The starting design was a nanobody modelled against YtrA, an HTH-type transcriptional repressor from Actinomycetota.

Target: MLITVDPTSAVPLFDQIATAVRLAVVRGELGAGERLPSARELAESLDLNVHTVLHAYRTLREEGLLEVRRGRGATVSTSGGRDFRDLRAALDTLAAEGDRLGLTRQALAGLLTHEETR

Starting nanobody: DVQLVESGGGLVQPGGSLRLSCAASGRTSSKDVTGWFRQAPGKEREFVVAILGKSYTWDAVSLEGRFTISRDNAKNTVYLQINSLRPEDTAVYYCASLRGGVPIGRGGPEYFDYWGQGTLVTVSS

The predicted pose of the binder on its target:
Amino acid sequence: MLITVDPTSAVPLFDQIATAVRLAVVRGELGAGERLPSARELAESLDLNVHTVLHAYRTLREEGLLEVRRGRGATVSTSGGRDFRDLRAALDTLAAEGDRLGLTRQALAGLLTHEETR
Amino acid sequence: DVQLVESGGGLVQPGGSLRLSCAASGRTSSKDVTGWFRQAPGKEREFVVAILGKSYTWDAVSLEGRFTISRDNAKNTVYLQINSLRPEDTAVYYCASLRGGVPIGRGGPEYFDYWGQGTLVTVSS
């Protein structure tokens, strides 16, 4: 997976980064214990303020997806990767049903959000 | 606007070592991701190793850590150290660069914008 940012998007930059990493972990492209770049290295490569990347890494740490180490960047939490096989299968099934029914990914995301507020 | 030139390929004996160089010129940046790929005859181009900045590196697990990447920003050059060479390491080795993105997990050739013309490594008995 490629981490990039779109500064013209309505989605905050830290959330774009967090989403990209979250997707990579959930899809198994990053396994438990694998390292990410330091926040400084990633911010420098993407031409971002380091605090933007730190915000993304903190968000993922609070979700239990990353372990953040001072000065060494972040690693994928050892508990997260094993649990995601069933979630990946469910996501694939949901995507396939959306395609069959002509529902966009955006529409499917909206359905999930409304289920929470029920 | 980035030109990449590989060098250091040649004929080596099994068990030997070799260091390849990738010299970059043009609109280069120390922020670029630089990767090494290889292509054996009749096979697809495959990922070997990449570097971001000075110290963040990742490699193909199947290569058992025998391939080490490093960067010398003063010379605008990235190196590939290949150790414990085997006949199956025979391939054309390419360097590639990418700006404005960071590959996570396996690096694929589709992510890289600029490519060198390659340097041949032949491992024989």

The binder sat on two patches. In CDR3, V102 and I104 made backbone hydrogen bonds to I3 and M1 of the target's N-terminal strand, while P103 and Y111 lay against its L2. In CDR2, Y56 covered the target loop R35–P37, and L52 and S55 met the following helix around E41. CDR1's K31 formed a salt bridge with target D47.

Numbering is sequential along each chain; K31 aside, residues named here belong to the target below 50 and to the binder above it. All structures and binding effects, however plausible, were computed rather than measured.

The first candidate combined G53H, G107P and Y111D, and its predicted binding surpassed that of the starting design. Where glycine had made no steady contact, H53 lay against target E41 and E44, hydrogen-bonding to E44 and the backbone of E41. D111 stayed against L2 but gave up tyrosine's contacts with M1, and P107 had no steady partner. Histidine's ability to donate hydrogen bonds plausibly suited the acidic helix, although its contribution was not isolated. This candidate became the baseline.

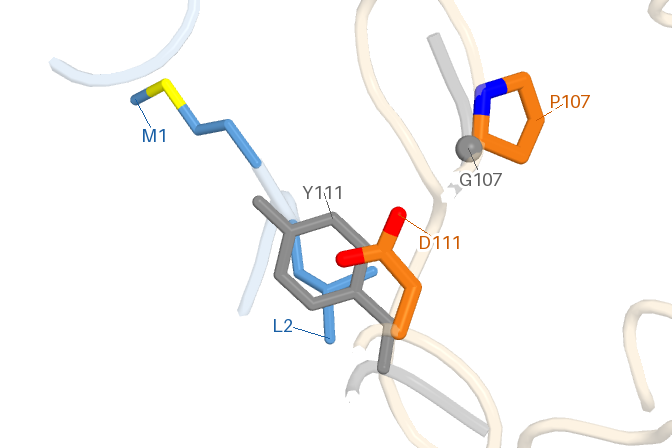
Y111D and G107P near target M1 and L2, with old side chains gray, new ones orange and target residues blue. Dashes in these pictures mark polar contacts in a single prediction; the discussion ignores those that don't recur across predictions.

Computationally, the binder carrying W58L and L98I compared favorably with the baseline. Position 58 had no steady contact before or after, and I98 rested on target L2 as leucine had. Elsewhere, H53 gained a hydrogen bond to S45 and the K54 backbone gained one to E41, while S55 lost its side-chain bond to E41. Any benefit may therefore have been indirect. Both changes were carried into the new baseline.

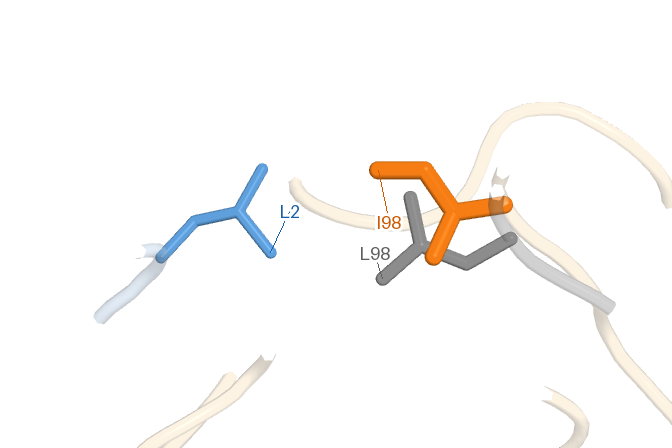
L98I beside target L2.

A candidate with S55T, Y56R and G105A was predicted to bind far more loosely than the baseline. Y56 had covered target R35, L36 and P37 and hydrogen-bonded to the R35 backbone; arginine held none of this, and T55 lost its backbone bond to E41. A105 settled against E29 and L30. A flexible cation was probably a poor substitute for a flat ring beside R35, itself positive.

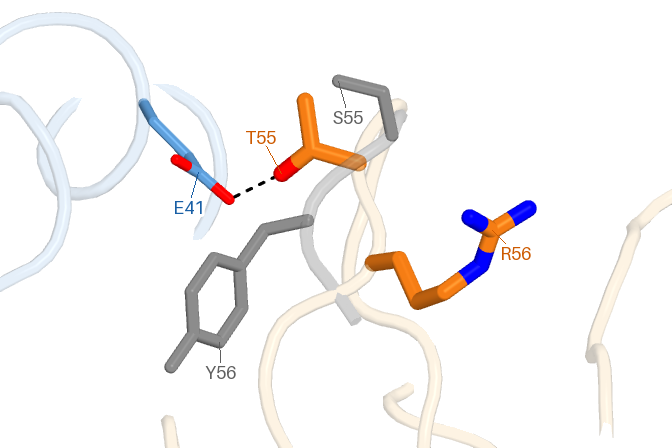
Y56R and S55T near target E41, with the old binder laid onto the new pose.

In silico, L52R, I104V and D111T together lowered affinity. R52 formed a salt bridge with target E41, V104 kept its backbone bond to M1 and touched more hydrophobic residues, and T111 stayed on L2. However, H53 lost its hydrogen bonds to E44 and S45. The new charge pair may have come at the expense of its neighbor's fit, and the baseline stood.

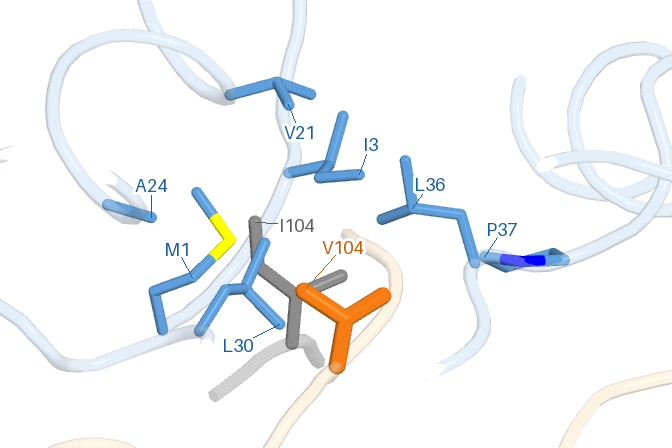
I104V among target M1, I3, V21, A24, L30, L36 and P37.

The pairing of Y56F with G105R hurt predicted binding badly. F56 still covered target R35–P37 but, lacking a hydroxyl, could not bond to the R35 backbone. R105 lay against E29, which glycine had only grazed, and R106 lost its backbone bond to M1. The missing hydroxyl and a disturbed CDR3 backbone were both plausible causes.

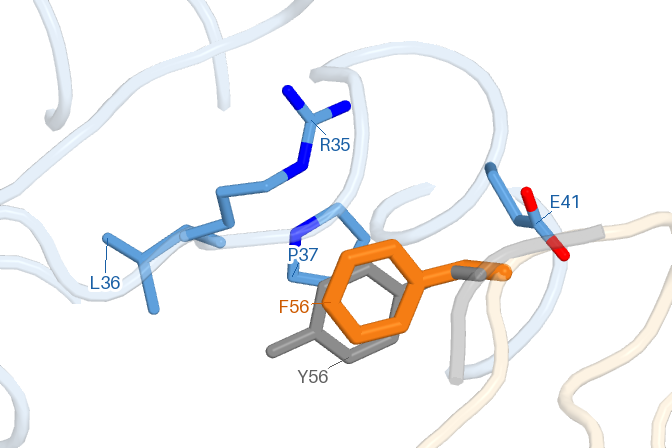
Y56F beside target R35, L36, P37 and E41.

The L52F, H53L and G105A candidate looked like a long step backward in the model. Leucine at 52 had rested on target P37 and E41, whereas phenylalanine only brushed P37. L53 touched E44 but could not reproduce histidine's hydrogen bonds, and the backbone bonds from K54 and S55 to E41 disappeared. A105 touched E29. Added hydrophobic bulk seemed ill suited to this polar helix face.

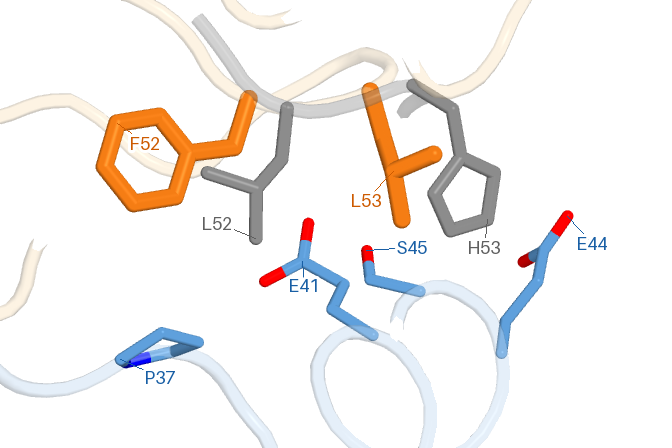
H53L and L52F near target P37, E41, E44 and S45.

With H53G and D111E, predicted binding trailed that of the baseline. The longer E111 added contact with target M1 and a hydrogen bond to the L2 backbone. Glycine, however, surrendered all of histidine's contacts, and K54 and S55 again let go of E41. This suggested that H53 helped seat the surrounding loop.

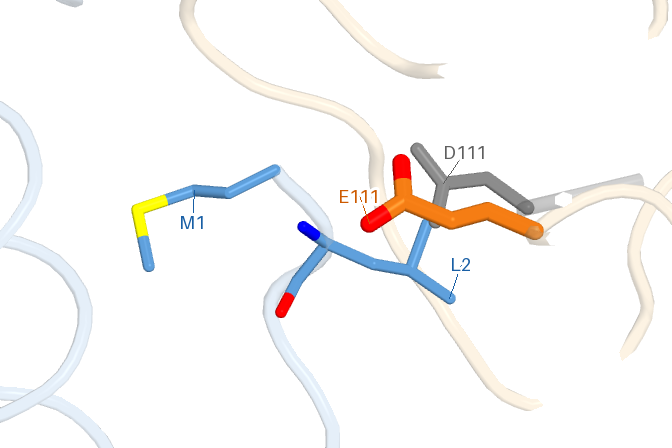
D111E beside target M1 and L2.

Computationally, the binder carrying L52M, S55T and Y56F compared unfavorably with the baseline. M52 kept leucine's contacts and reached target S45, and T55 hydrogen-bonded to E41. F56 retained the ring packing but lost its bonds to R35 and E41, while K54 came away from E41. These conservative changes preserved much of the shape but apparently too little of the hydrogen bonding.

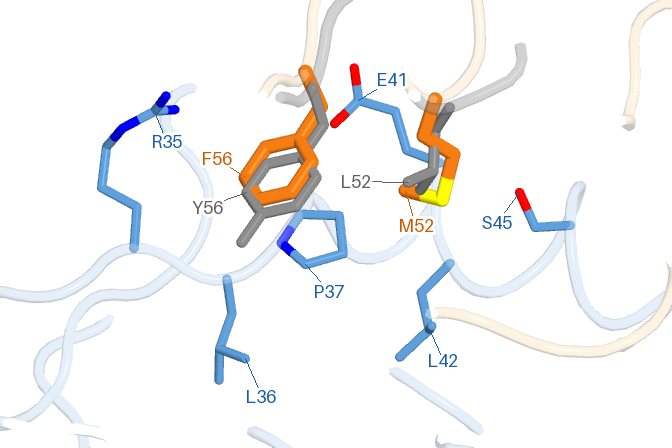
Y56F and L52M near target R35, L36, P37, E41, L42 and S45.

A candidate with L52E and G100D was predicted to be a far looser binder than the baseline. No reliable pose emerged, so its contacts were unknown. L52 had rested on target P37 and E41, and G100 had skirted I3, T4, S45 and L46. A carboxylate beside E41 could be repelled, and aspartate might not fit where glycine had.

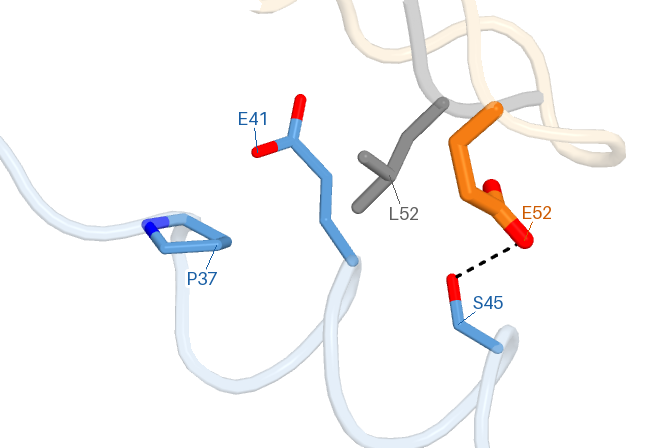
L52E with target P37, E41 and S45.

In silico, I98R with P103D sharply reduced affinity. Both original residues had lain against target L2, and the candidate could not be placed with confidence. Surrounding that leucine with charged groups probably removed a hydrophobic contact, and losing proline may also have loosened the loop.

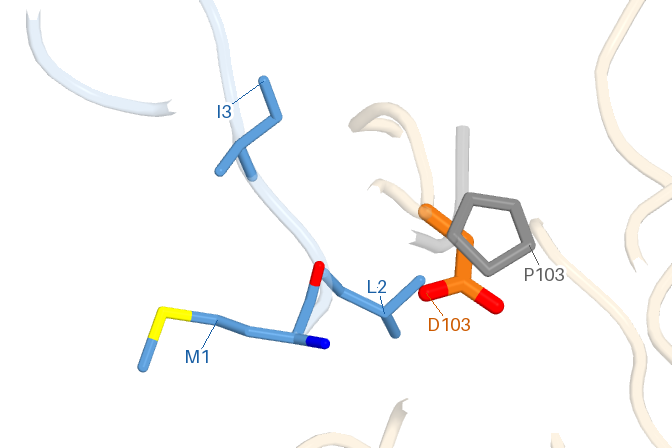
P103D with target M1, L2 and I3.

The combination of H53G, P103L and I104F was very damaging to predicted binding. Here too, no dependable pose was found. The changes removed histidine's bonds to the target helix while enlarging the residues that had met M1, L2 and I3. With both patches altered, no single cause could be assigned.

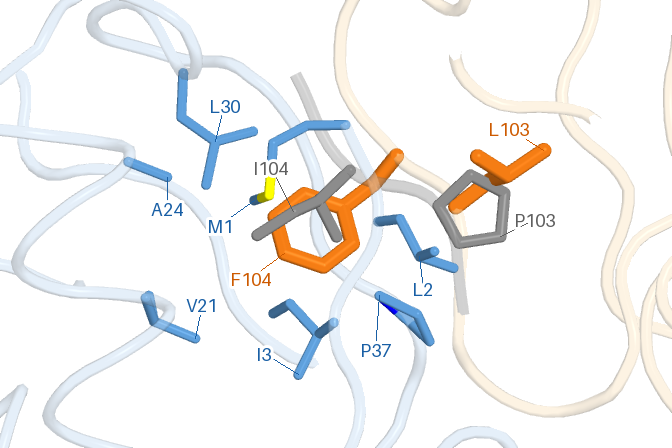
I104F and P103L with target M1, L2, I3, V21, A24, L30 and P37.

The T57Q, V102F and I104Y candidate appeared to be a major setback in the calculations. Both aromatics kept their backbone bonds to the target strand. F102 traded L46 for I3 and P37, and Y104 reached A24 and L30 and hydrogen-bonded to E29. Q57, like threonine, only grazed R35. Meanwhile H53 lost S45 and K54 lost E41, so the larger rings may have shifted the binder at CDR2's expense.

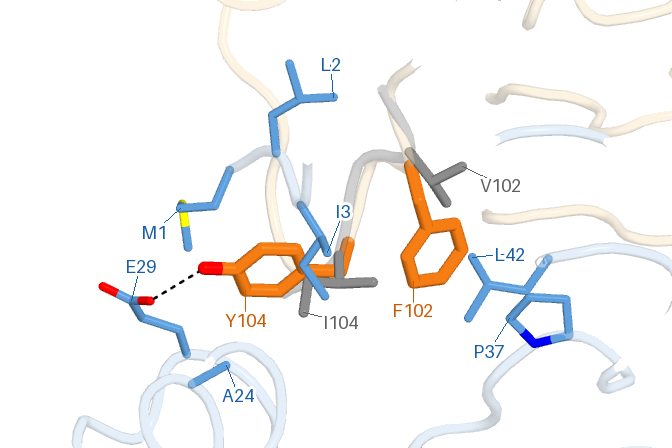
I104Y and V102F among target M1, L2, I3, A24, E29, P37 and L42.

Predicted binding by the L52F, P103L and P107I variant fell far short of the baseline's. L103 still met target L2, and I107 remained at the fringe of M1. F52 left P37 and E41, and H53 lost its bonds to E44 and S45. Phenylalanine again seemed to fit poorly, although removing both prolines could also have made CDR3 more flexible.

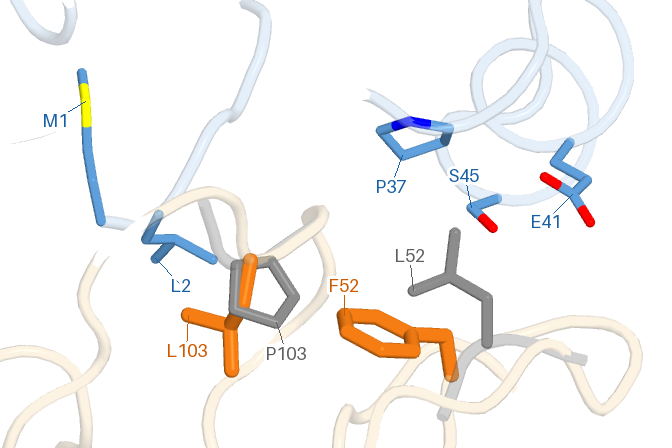
P103L and L52F near target M1, L2, P37, E41 and S45.

Computationally, the binder carrying L52I and D111Y bound much less favorably than the baseline. The restored tyrosine regained contact with target M1, but I52 left P37 and E41 and merely brushed S45. K54 and S55 lost their backbone bonds to E41. Isoleucine branches closer to the backbone than leucine, which may have kept CDR2 from seating.

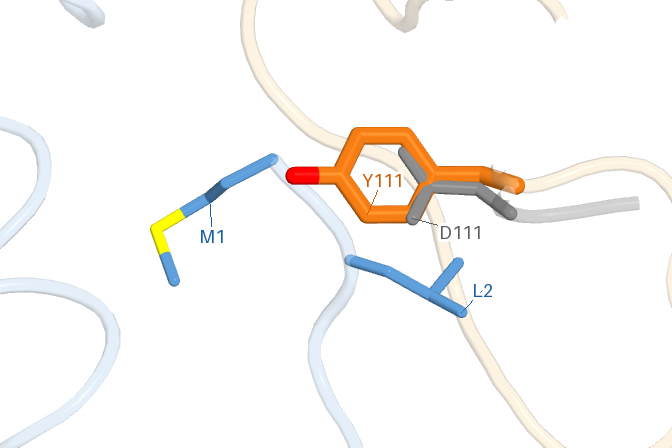
D111Y beside target M1 and L2.

A candidate with G100V, I104F and D111N was expected to bind far more weakly than the baseline. F104 kept its backbone bond to target M1 and spread onto L2, A20, V21, A24 and L30. V100 made only glancing contact, and N111 stayed on L2 as aspartate had. The contacts did not explain the decline.

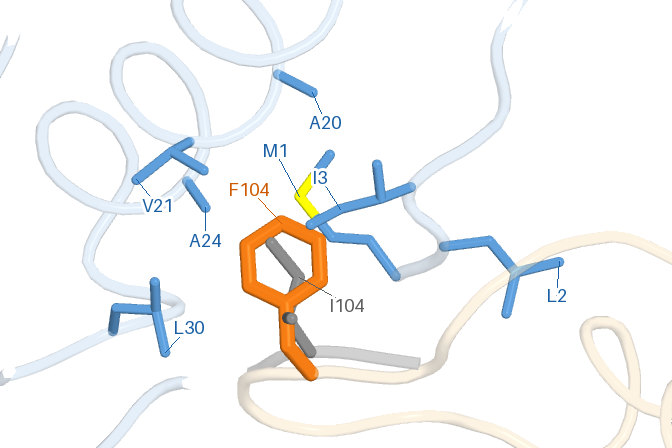
I104F among target M1, L2, I3, A20, V21, A24 and L30.

The best design overall was the second candidate, carrying G53H, W58L, L98I, G107P and Y111D. It was predicted to bind far better than the start, with moderate confidence in the modelled interface.

Final nanobody: DVQLVESGGGLVQPGGSLRLSCAASGRTSSKDVTGWFRQAPGKEREFVVAILHKSYTLDAVSLEGRFTISRDNAKNTVYLQINSLRPEDTAVYYCASIRGGVPIGRPGPEDFDYWGQGTLVTVSS

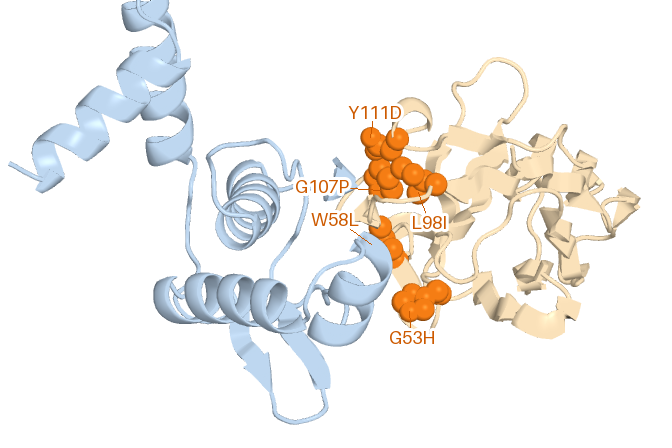
The whole final complex, with the target pale blue, the binder pale orange and side chains that differ from the start as orange spheres.

The predictions favored a binder that held both patches at once, though the grouped changes left each individual preference an inference. Along the target's N-terminal strand, they favored backbone pairing through V102, I104 and R106, with moderately sized aliphatic side chains at 102 and 104, and I98 and P103 against L2. Aspartate at 111 belonged to the best combination, for reasons the contacts left unclear.

At the target's acidic helix and the loop before it, they favored leucine at 52 against P37 and E41, histidine at 53 bonding to E44 and S45, and tyrosine at 56 offering both a ring and a hydroxyl. K54 added a salt bridge to E44 and, with S55, backbone bonds to E41.

Candidates fared poorly with charge, an aromatic ring or early branching at 52, aromatics at 102 or 104, charges at 98 and 103, or side chains replacing the glycines at 100 and 105. Extra local contacts were best avoided when they came with the loss of CDR2's hydrogen bonds to the helix.